Our target is a DUF2314 domain-containing protein from an unclassified Caudoviricetes virus.

Target sequence, possibly a single domain: MLRQKISFINGEEMNRLHPATFEIPSENFRRNVPDGAYVKVGLKKEGEMSERFWAKVTKSRVVDGNIRYEAEVSNDLVFYNYKFGDKIGFGPENVLGYTEN

Starting nanobody, numbered sequentially along the chain: QVQLQESGGGLVQAGGSLTLSCAVSGLRVSRYDMGWFRQAPGKEREFVAAINAPGGRTYYTDSVKGRFTISRDNAKNTVFLQMNSLKPEDTAVYYCAASTSGLLGDRFPEEEVKYWGQGTQVTVSS

The predicted pose of the binder on its target:
Amino acid sequence: MLRQKISFINGEEMNRLHPATFEIPSENFRRNVPDGAYVKVGLKKEGEMSERFWAKVTKSRVVDGNIRYEAEVSNDLVFYNYKFGDKIGFGPENVLGYTEN
Amino acid sequence: QVQLQESGGGLVQAGGSLTLSCAVSGLRVSRYDMGWFRQAPGKEREFVAAINAPGGRTYYTDSVKGRFTISRDNAKNTVFLQMNSLKPEDTAVYYCAASTSGLLGDRFPEEEVKYWGQGTQVTVSS
Repeated sequence: MLRQKISFINGEEMNRLHPATFEIPSENFRRNVPDGAYVKVGLKKEGEMSERFWAKVTKSRVVDGNIRYEAEVSNDLVFYNYKFGDKIGFGPENVLGYTEN
Repeated sequence: QVQLQESGGGLVQAGGSLTLSCAVSGLRVSRYDMGWFRQAPGKEREFVAAINAPGGRTYYTDSVKGRFTISRDNAKNTVFLQMNSLKPEDTAVYYCAASTSGLLGDRFPEEEVKYWGQGTQVTVSS
């Protein structure tokens, strides 16, 4: 039986494949998420339900020319074993949404 | 075990007001996108209002903007829908809803709801 890894949904890829039905924030926003902002990210595992949830960005940095965000889980997840307050990391390609004021 | 229990429905004259409550156990309302949907007889269930988990930003369907206000009390683990200036068209069963994936921009798709309440009837007479 093949084990599949849990990964973050790549919204840039999903938007490219399904541009009419899978919308994501602009590239400029996704590359410039400010500290303290809430973004929507998603987890997937092949053969399982995906789950999107809110994360609060706490830091951003550039690692080898790539933007990386550190964030805290801001929902109680139903399908995946992350807890509210857990630290997670992702890139602009993983930012699926944001909360507007 | 998650339970969403609506209350506060009833019969009201057009132009009147009602406050719906959704008492929640088994989850923390501050950690879910919470919403209200309604279903009129013979129609599909439709989105009414939502409050997102972070920051408490609120969203409304166009037909209720300016008349309905969603809010939550995290200490009581309760979500509210204040309905003012009620119209006969607001007659429906109102359902409380919870999701982690609910808000996608300004939409709350019904298929993303993980937990539903039993519903409370609101009837607005002319």

Every structure and binding outcome here is a computed prediction, untested by experiment.

## R31K+D33Y

We began with two swaps in CDR1. The binder's Arg31 formed a salt bridge with target Asp76 and lay against Asn75 and Phe84, while its Asp33 paired with target Lys40 and hydrogen-bonded to Trp54.

The mutant ranked far worse than its parent, the starting design, and could not be placed reliably on the target. Lysine lacks arginine's flat guanidinium group, and tyrosine trades a charge for bulk, so either swap could have been responsible.

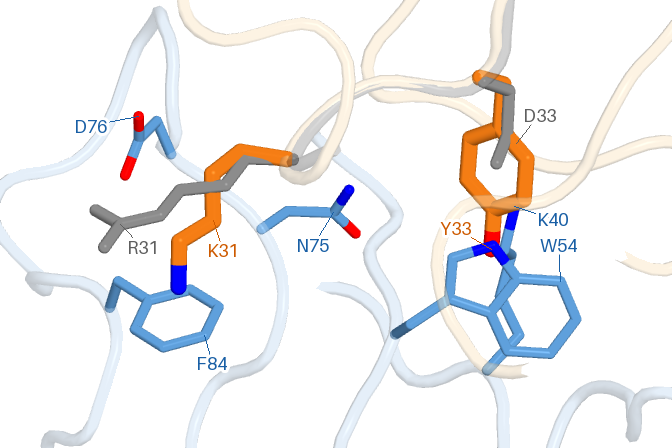
R31K+D33Y overlaid on the parent's pose near target Lys40, Trp54, Asp76 and Phe84, with old side chains gray, new ones orange and target residues blue. Each close-up shows one of several predicted models, with close polar atoms joined by dashes; the discussion ignores those that don't recur across predictions.

## K114Y+Y115F

Over in CDR3, Lys114 rested against target Phe79, and Tyr115 only grazed Val78.

Predicted affinity was far higher, and this mutant became the parent. Tyr114 spread across target Glu51, Val78 and Phe79, while Phe115 settled onto Val78. The binder's Thr100 also gained a hydrogen bond to the backbone of target Arg52. The rings probably covered the hydrophobic patch more fully, though we could not divide the credit between the swaps.

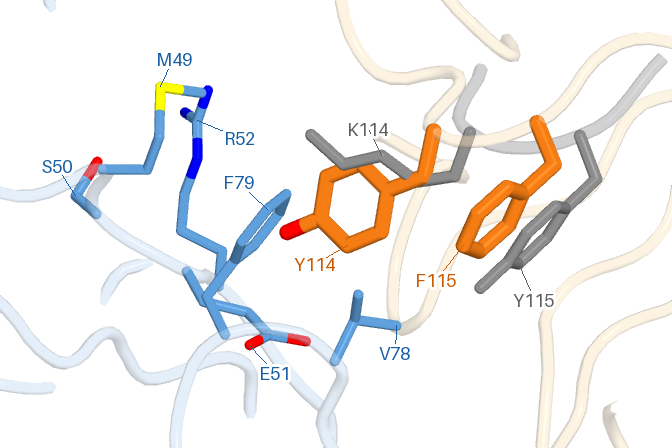
K114Y+Y115F beside target Glu51, Val78 and Phe79.

## R31S+T100F

Arg31 still engaged target Asp76 and Phe84. Thr100, in CDR3, hydrogen-bonded to target Glu51, to the Arg52 backbone and, through its own backbone, to Asn75.

Together these swaps were predicted to weaken binding sharply, and no dependable pose emerged. Serine cannot form a salt bridge, and phenylalanine puts a large ring where a hydroxyl had partners; both may have mattered.

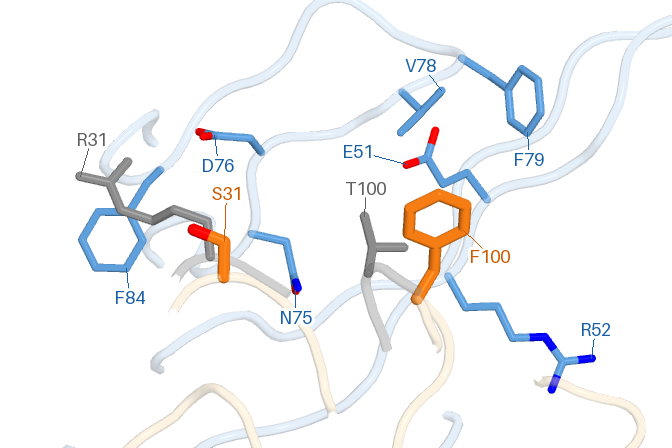
R31S+T100F among target Glu51, Arg52, Asn75, Asp76 and Phe84.

## T100D+Y114H

Both of these CDR3 positions touched target Glu51, Thr100 by a hydrogen bond and Tyr114 with a ring that also covered Val78 and Phe79.

This mutant ranked far below the parent, with its placement left uncertain. Aspartate might have been repelled by Glu51, and histidine offers a smaller, more polar surface than tyrosine.

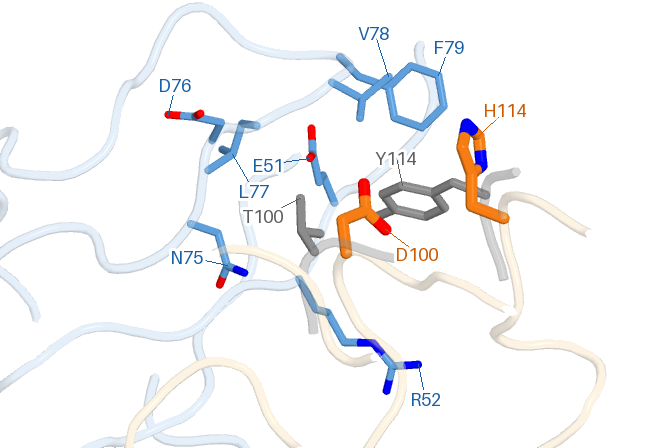
T100D+Y114H near target Glu51, Arg52, Val78 and Phe79.

## D33H

In the current parent, the binder's Asp33 lay against target Trp54 and hydrogen-bonded to it.

Histidine gave a much lower predicted affinity. It made no lasting contact with the target, and CDR2 lost hydrogen bonds to target Trp54, Thr99 and Glu100. Apparently the ring could not stand in for a compact carboxylate, and the neighboring loop felt the difference.

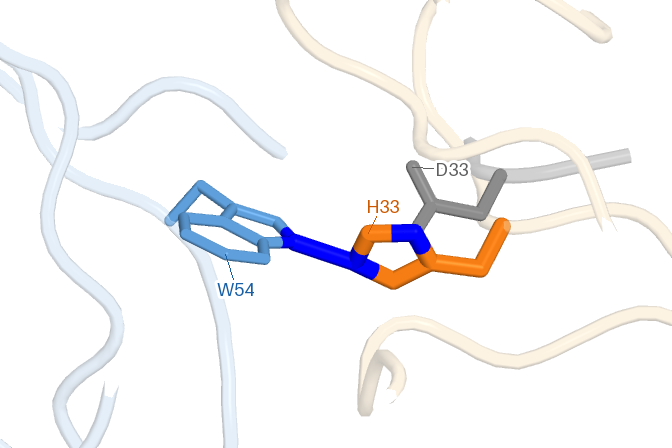
D33H next to target Trp54.

## T100S+Y114K

Here we trimmed the methyl group from Thr100, which bonded to target Glu51, Arg52 and Asn75, and returned Tyr114, lying over Glu51, Val78 and Phe79, to lysine.

The pair ranked far worse. Ser100 kept threonine's hydrogen bonds, but Lys114 reached only Phe79. Lost coverage at 114 was a plausible cause, although this mutant could not separate the swaps.

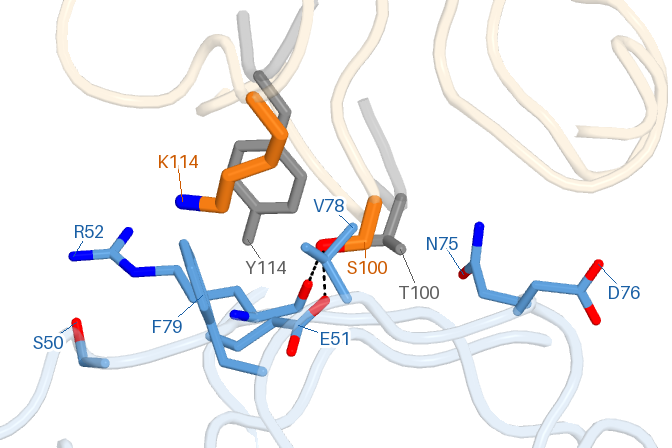
T100S+Y114K with target Glu51, Arg52, Asn75, Val78 and Phe79.

## R57W+S101R

Arg57, in CDR2, hydrogen-bonded to the backbone of target Glu100. Ser101, in CDR3, nestled against target Lys40, Phe53 and Trp54.

Binding was predicted to weaken greatly. Trp57 kept the backbone bond and lay along target Thr99, Glu100 and Asn101, whereas the binder's Arg101 merely brushed Lys40 and Arg52. A long cation probably suited that tight, positive site poorly, but neither swap was tried alone.

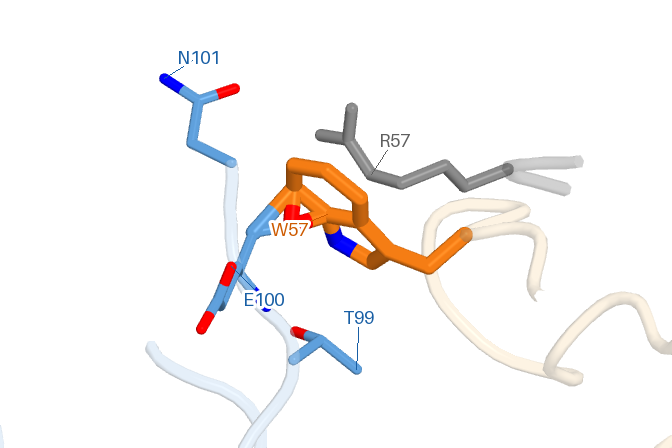
The R57W swap beside target Thr99, Glu100 and Asn101.

## T100S

What did Thr100's methyl group contribute by itself? The parent's threonine bonded to target Glu51, Arg52 and Asn75, and also leaned on Asn75.

With serine, the design ranked worse. The bonds to Arg52 and Asn75 survived, but the Glu51 bond and the snug fit against Asn75 did not. The methyl may have filled space and steadied the hydroxyl. This drop was smaller than with T100S+Y114K, suggesting that the lysine had added a cost of its own.

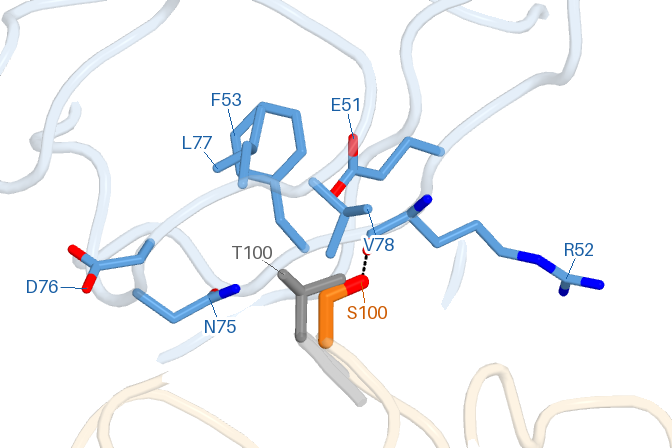
T100S among target Glu51, Arg52 and Asn75.

## Y114R

We then changed only Tyr114, the binder's ring across target Glu51, Val78 and Phe79.

Predicted affinity came out far lower. Like lysine, arginine touched only Phe79, and it formed no salt bridge with Glu51. This patch seemed to favor a broad ring over a flexible, charged chain.

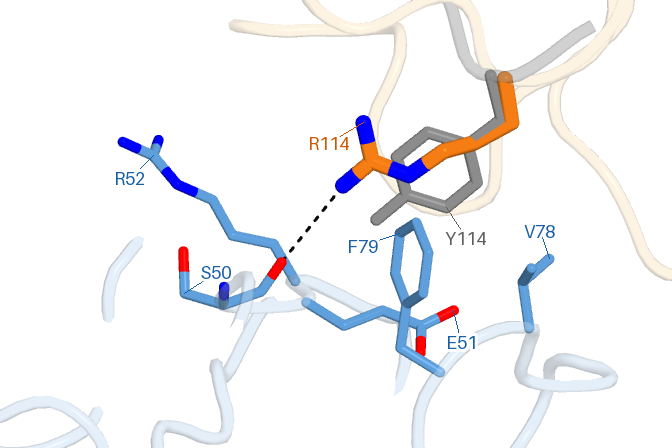
Y114R near target Glu51, Val78 and Phe79.

## T100E

This swap put a longer, acidic side chain in place of Thr100, the hydrogen-bond partner of target Glu51, Arg52 and Asn75.

The mutant fell far behind the parent in rank. The new glutamate found a hydrogen bond to the backbone of target Val78, but sat close to Glu51, which also lost contact with the binder's Tyr114. Repulsion between the carboxylates likely outweighed the gains, and would fit the T100D+Y114H result too.

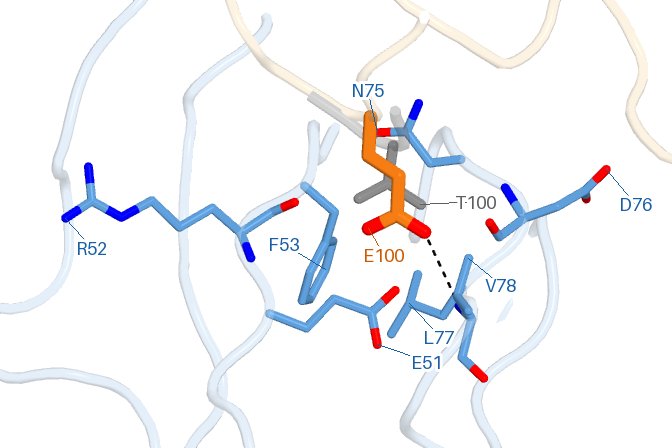
T100E with target Glu51, Arg52, Asn75 and Val78.

## L103Y+Y114L

Leu103, in CDR3, hydrogen-bonded through its backbone to target Lys40, while Tyr114 covered Glu51, Val78 and Phe79.

These swaps were predicted to weaken binding substantially. Tyr103 lost the Lys40 bond and only skimmed target Arg52. Leu114 held Val78 and Phe79 but missed Glu51. Hydrophobicity alone may not have sufficed at 114, though the change at 103 could equally have caused the loss.

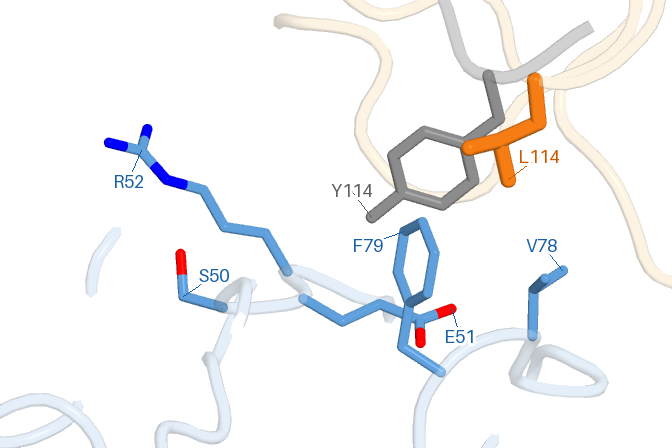
The Y114L swap beside target Glu51, Val78 and Phe79.

## R28P

Arg28, in CDR1, had only a glancing contact with target Asp76.

The proline mutant ranked worse. Pro28 touched Asp76 just as lightly, so local contacts did not explain the result. CDR2 lost hydrogen bonds to target Trp54 and Glu100, perhaps because proline's restricted backbone shifted how the binder sat.

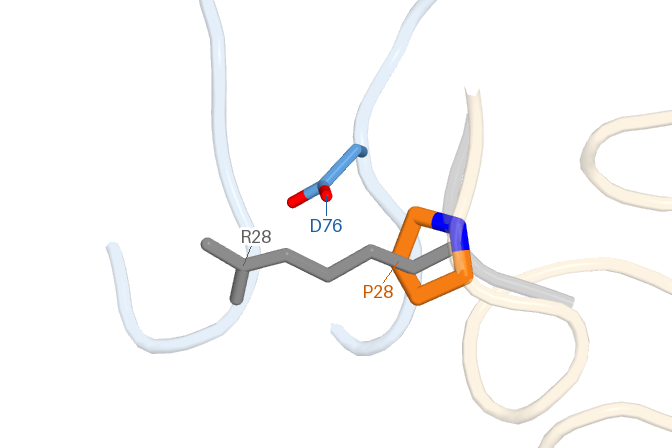
R28P near target Asp76.

## D33S

We returned to the binder's Asp33, the partner of target Trp54, with a small, neutral serine.

Predicted affinity was much lower, and no trustworthy pose was found. With histidine also faring badly, polarity alone seemed insufficient here. Aspartate's reach and negative charge, close to target Lys40, probably both counted.

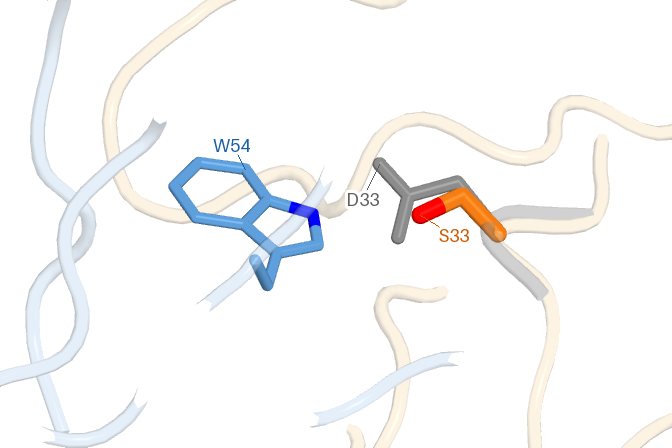
D33S overlaid on the parent's pose beside target Trp54.

## G55I

Gly55, in CDR2, had no side chain and no persistent contact with the target.

Isoleucine was predicted to strengthen binding, and this mutant became the parent. Ile55 rested against target Tyr38 and Thr99, probably burying surface that glycine had left open. CDR2 gave up some hydrogen bonds, while in CDR3 Ser101 gained bonds to the backbone of target Arg52 and Phe53, and Tyr114 gained one to Glu51.

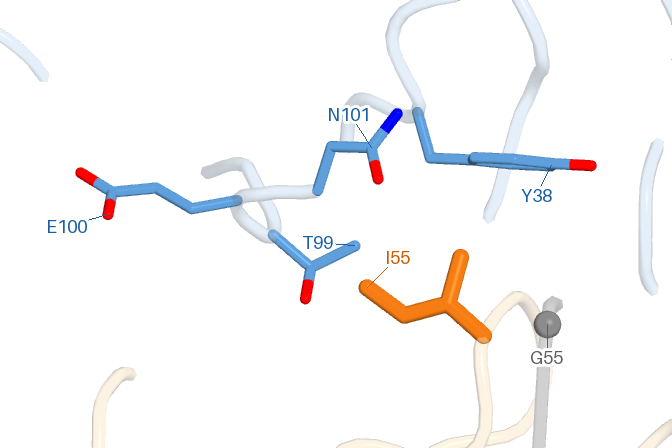
G55I beside target Tyr38, Thr99, Glu100 and Asn101.

## R31S

Now we changed Arg31 alone. It formed a salt bridge with target Asp76, lay against Phe84 and bonded through its backbone to Asn75.

Serine ranked far worse. It kept the backbone bond and touched Asn75 and Asp76, but the salt bridge and the Phe84 contact disappeared. Arginine's value apparently lay in offering both a charge for the acid and a flat surface for the ring.

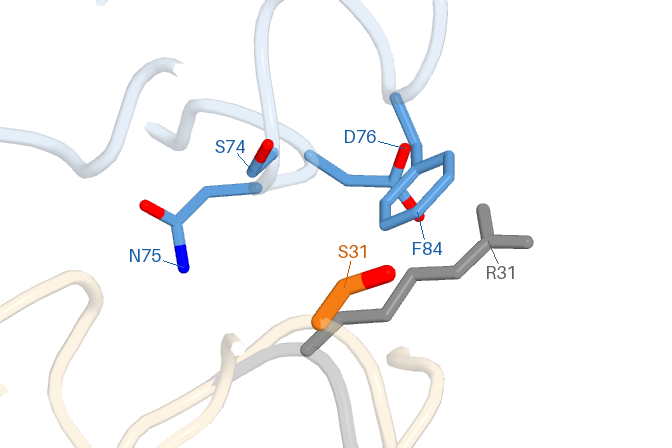
R31S near target Asn75, Asp76 and Phe84.

## E112D

Glu112, in CDR3, formed a salt bridge with target Arg52, and this swap shortened it by one methylene.

Predicted affinity was higher, and the swap was kept. Asp112 preserved the bridge. Elsewhere, the binder's Asp33 regained its salt bridge with target Lys40, and Thr100 bonded to Lys40 and Glu51 while losing its bond to Asn75. The shorter acid may have seated the loop more favorably, though its own contact did not explain the gain.

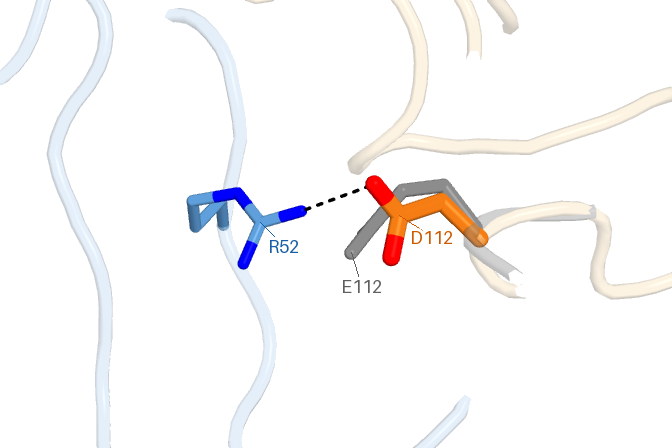
E112D next to target Arg52.

## The design and its target

The best design carried G55I+E112D+K114Y+Y115F. It ranked far better than the start, with a confidently predicted interface.

Its sequence: QVQLQESGGGLVQAGGSLTLSCAVSGLRVSRYDMGWFRQAPGKEREFVAAINAPIGRTYYTDSVKGRFTISRDNAKNTVFLQMNSLKPEDTAVYYCAASTSGLLGDRFPEEDVYFWGQGTQVTVSS

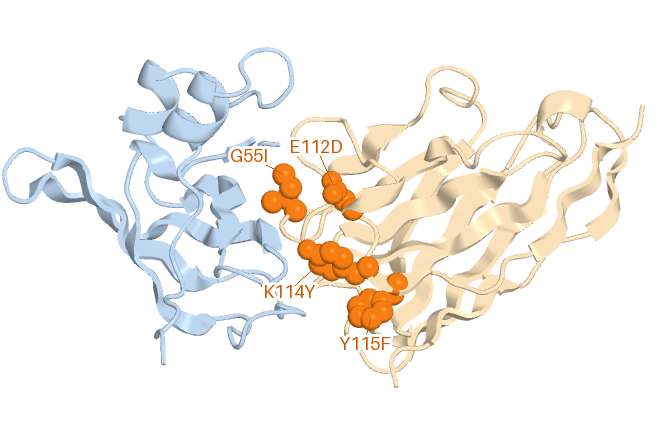
The whole final complex, with the target pale blue, the binder pale orange and side chains that differ from the start as orange spheres.

So what did this target want? The predictions favored a binder with well-placed charges: arginine at 31 for target Asp76 and Phe84, aspartate at 33 for Lys40 and Trp54, and aspartate over glutamate at 112 for Arg52. At binder position 100 they favored threonine, whose small, branched side chain offered a hydroxyl to target Glu51.

They also favored covering the target's hydrophobic surfaces, with isoleucine at 55 against Tyr38 and Thr99, and tyrosine at 114 across Glu51, Val78 and Phe79. Phenylalanine at 115 met Val78, though its separate contribution was unknown.

The predictions argued against serine at 31, serine or histidine at 33, glutamate or serine at 100, a positive chain at 114 and proline at 28. Bulky residues at 100, 101 and 103 appeared only in paired swaps, all of which ranked far worse, so the more tentative advice was to keep Ser101 and Leu103 and leave that stretch of CDR3 uncrowded.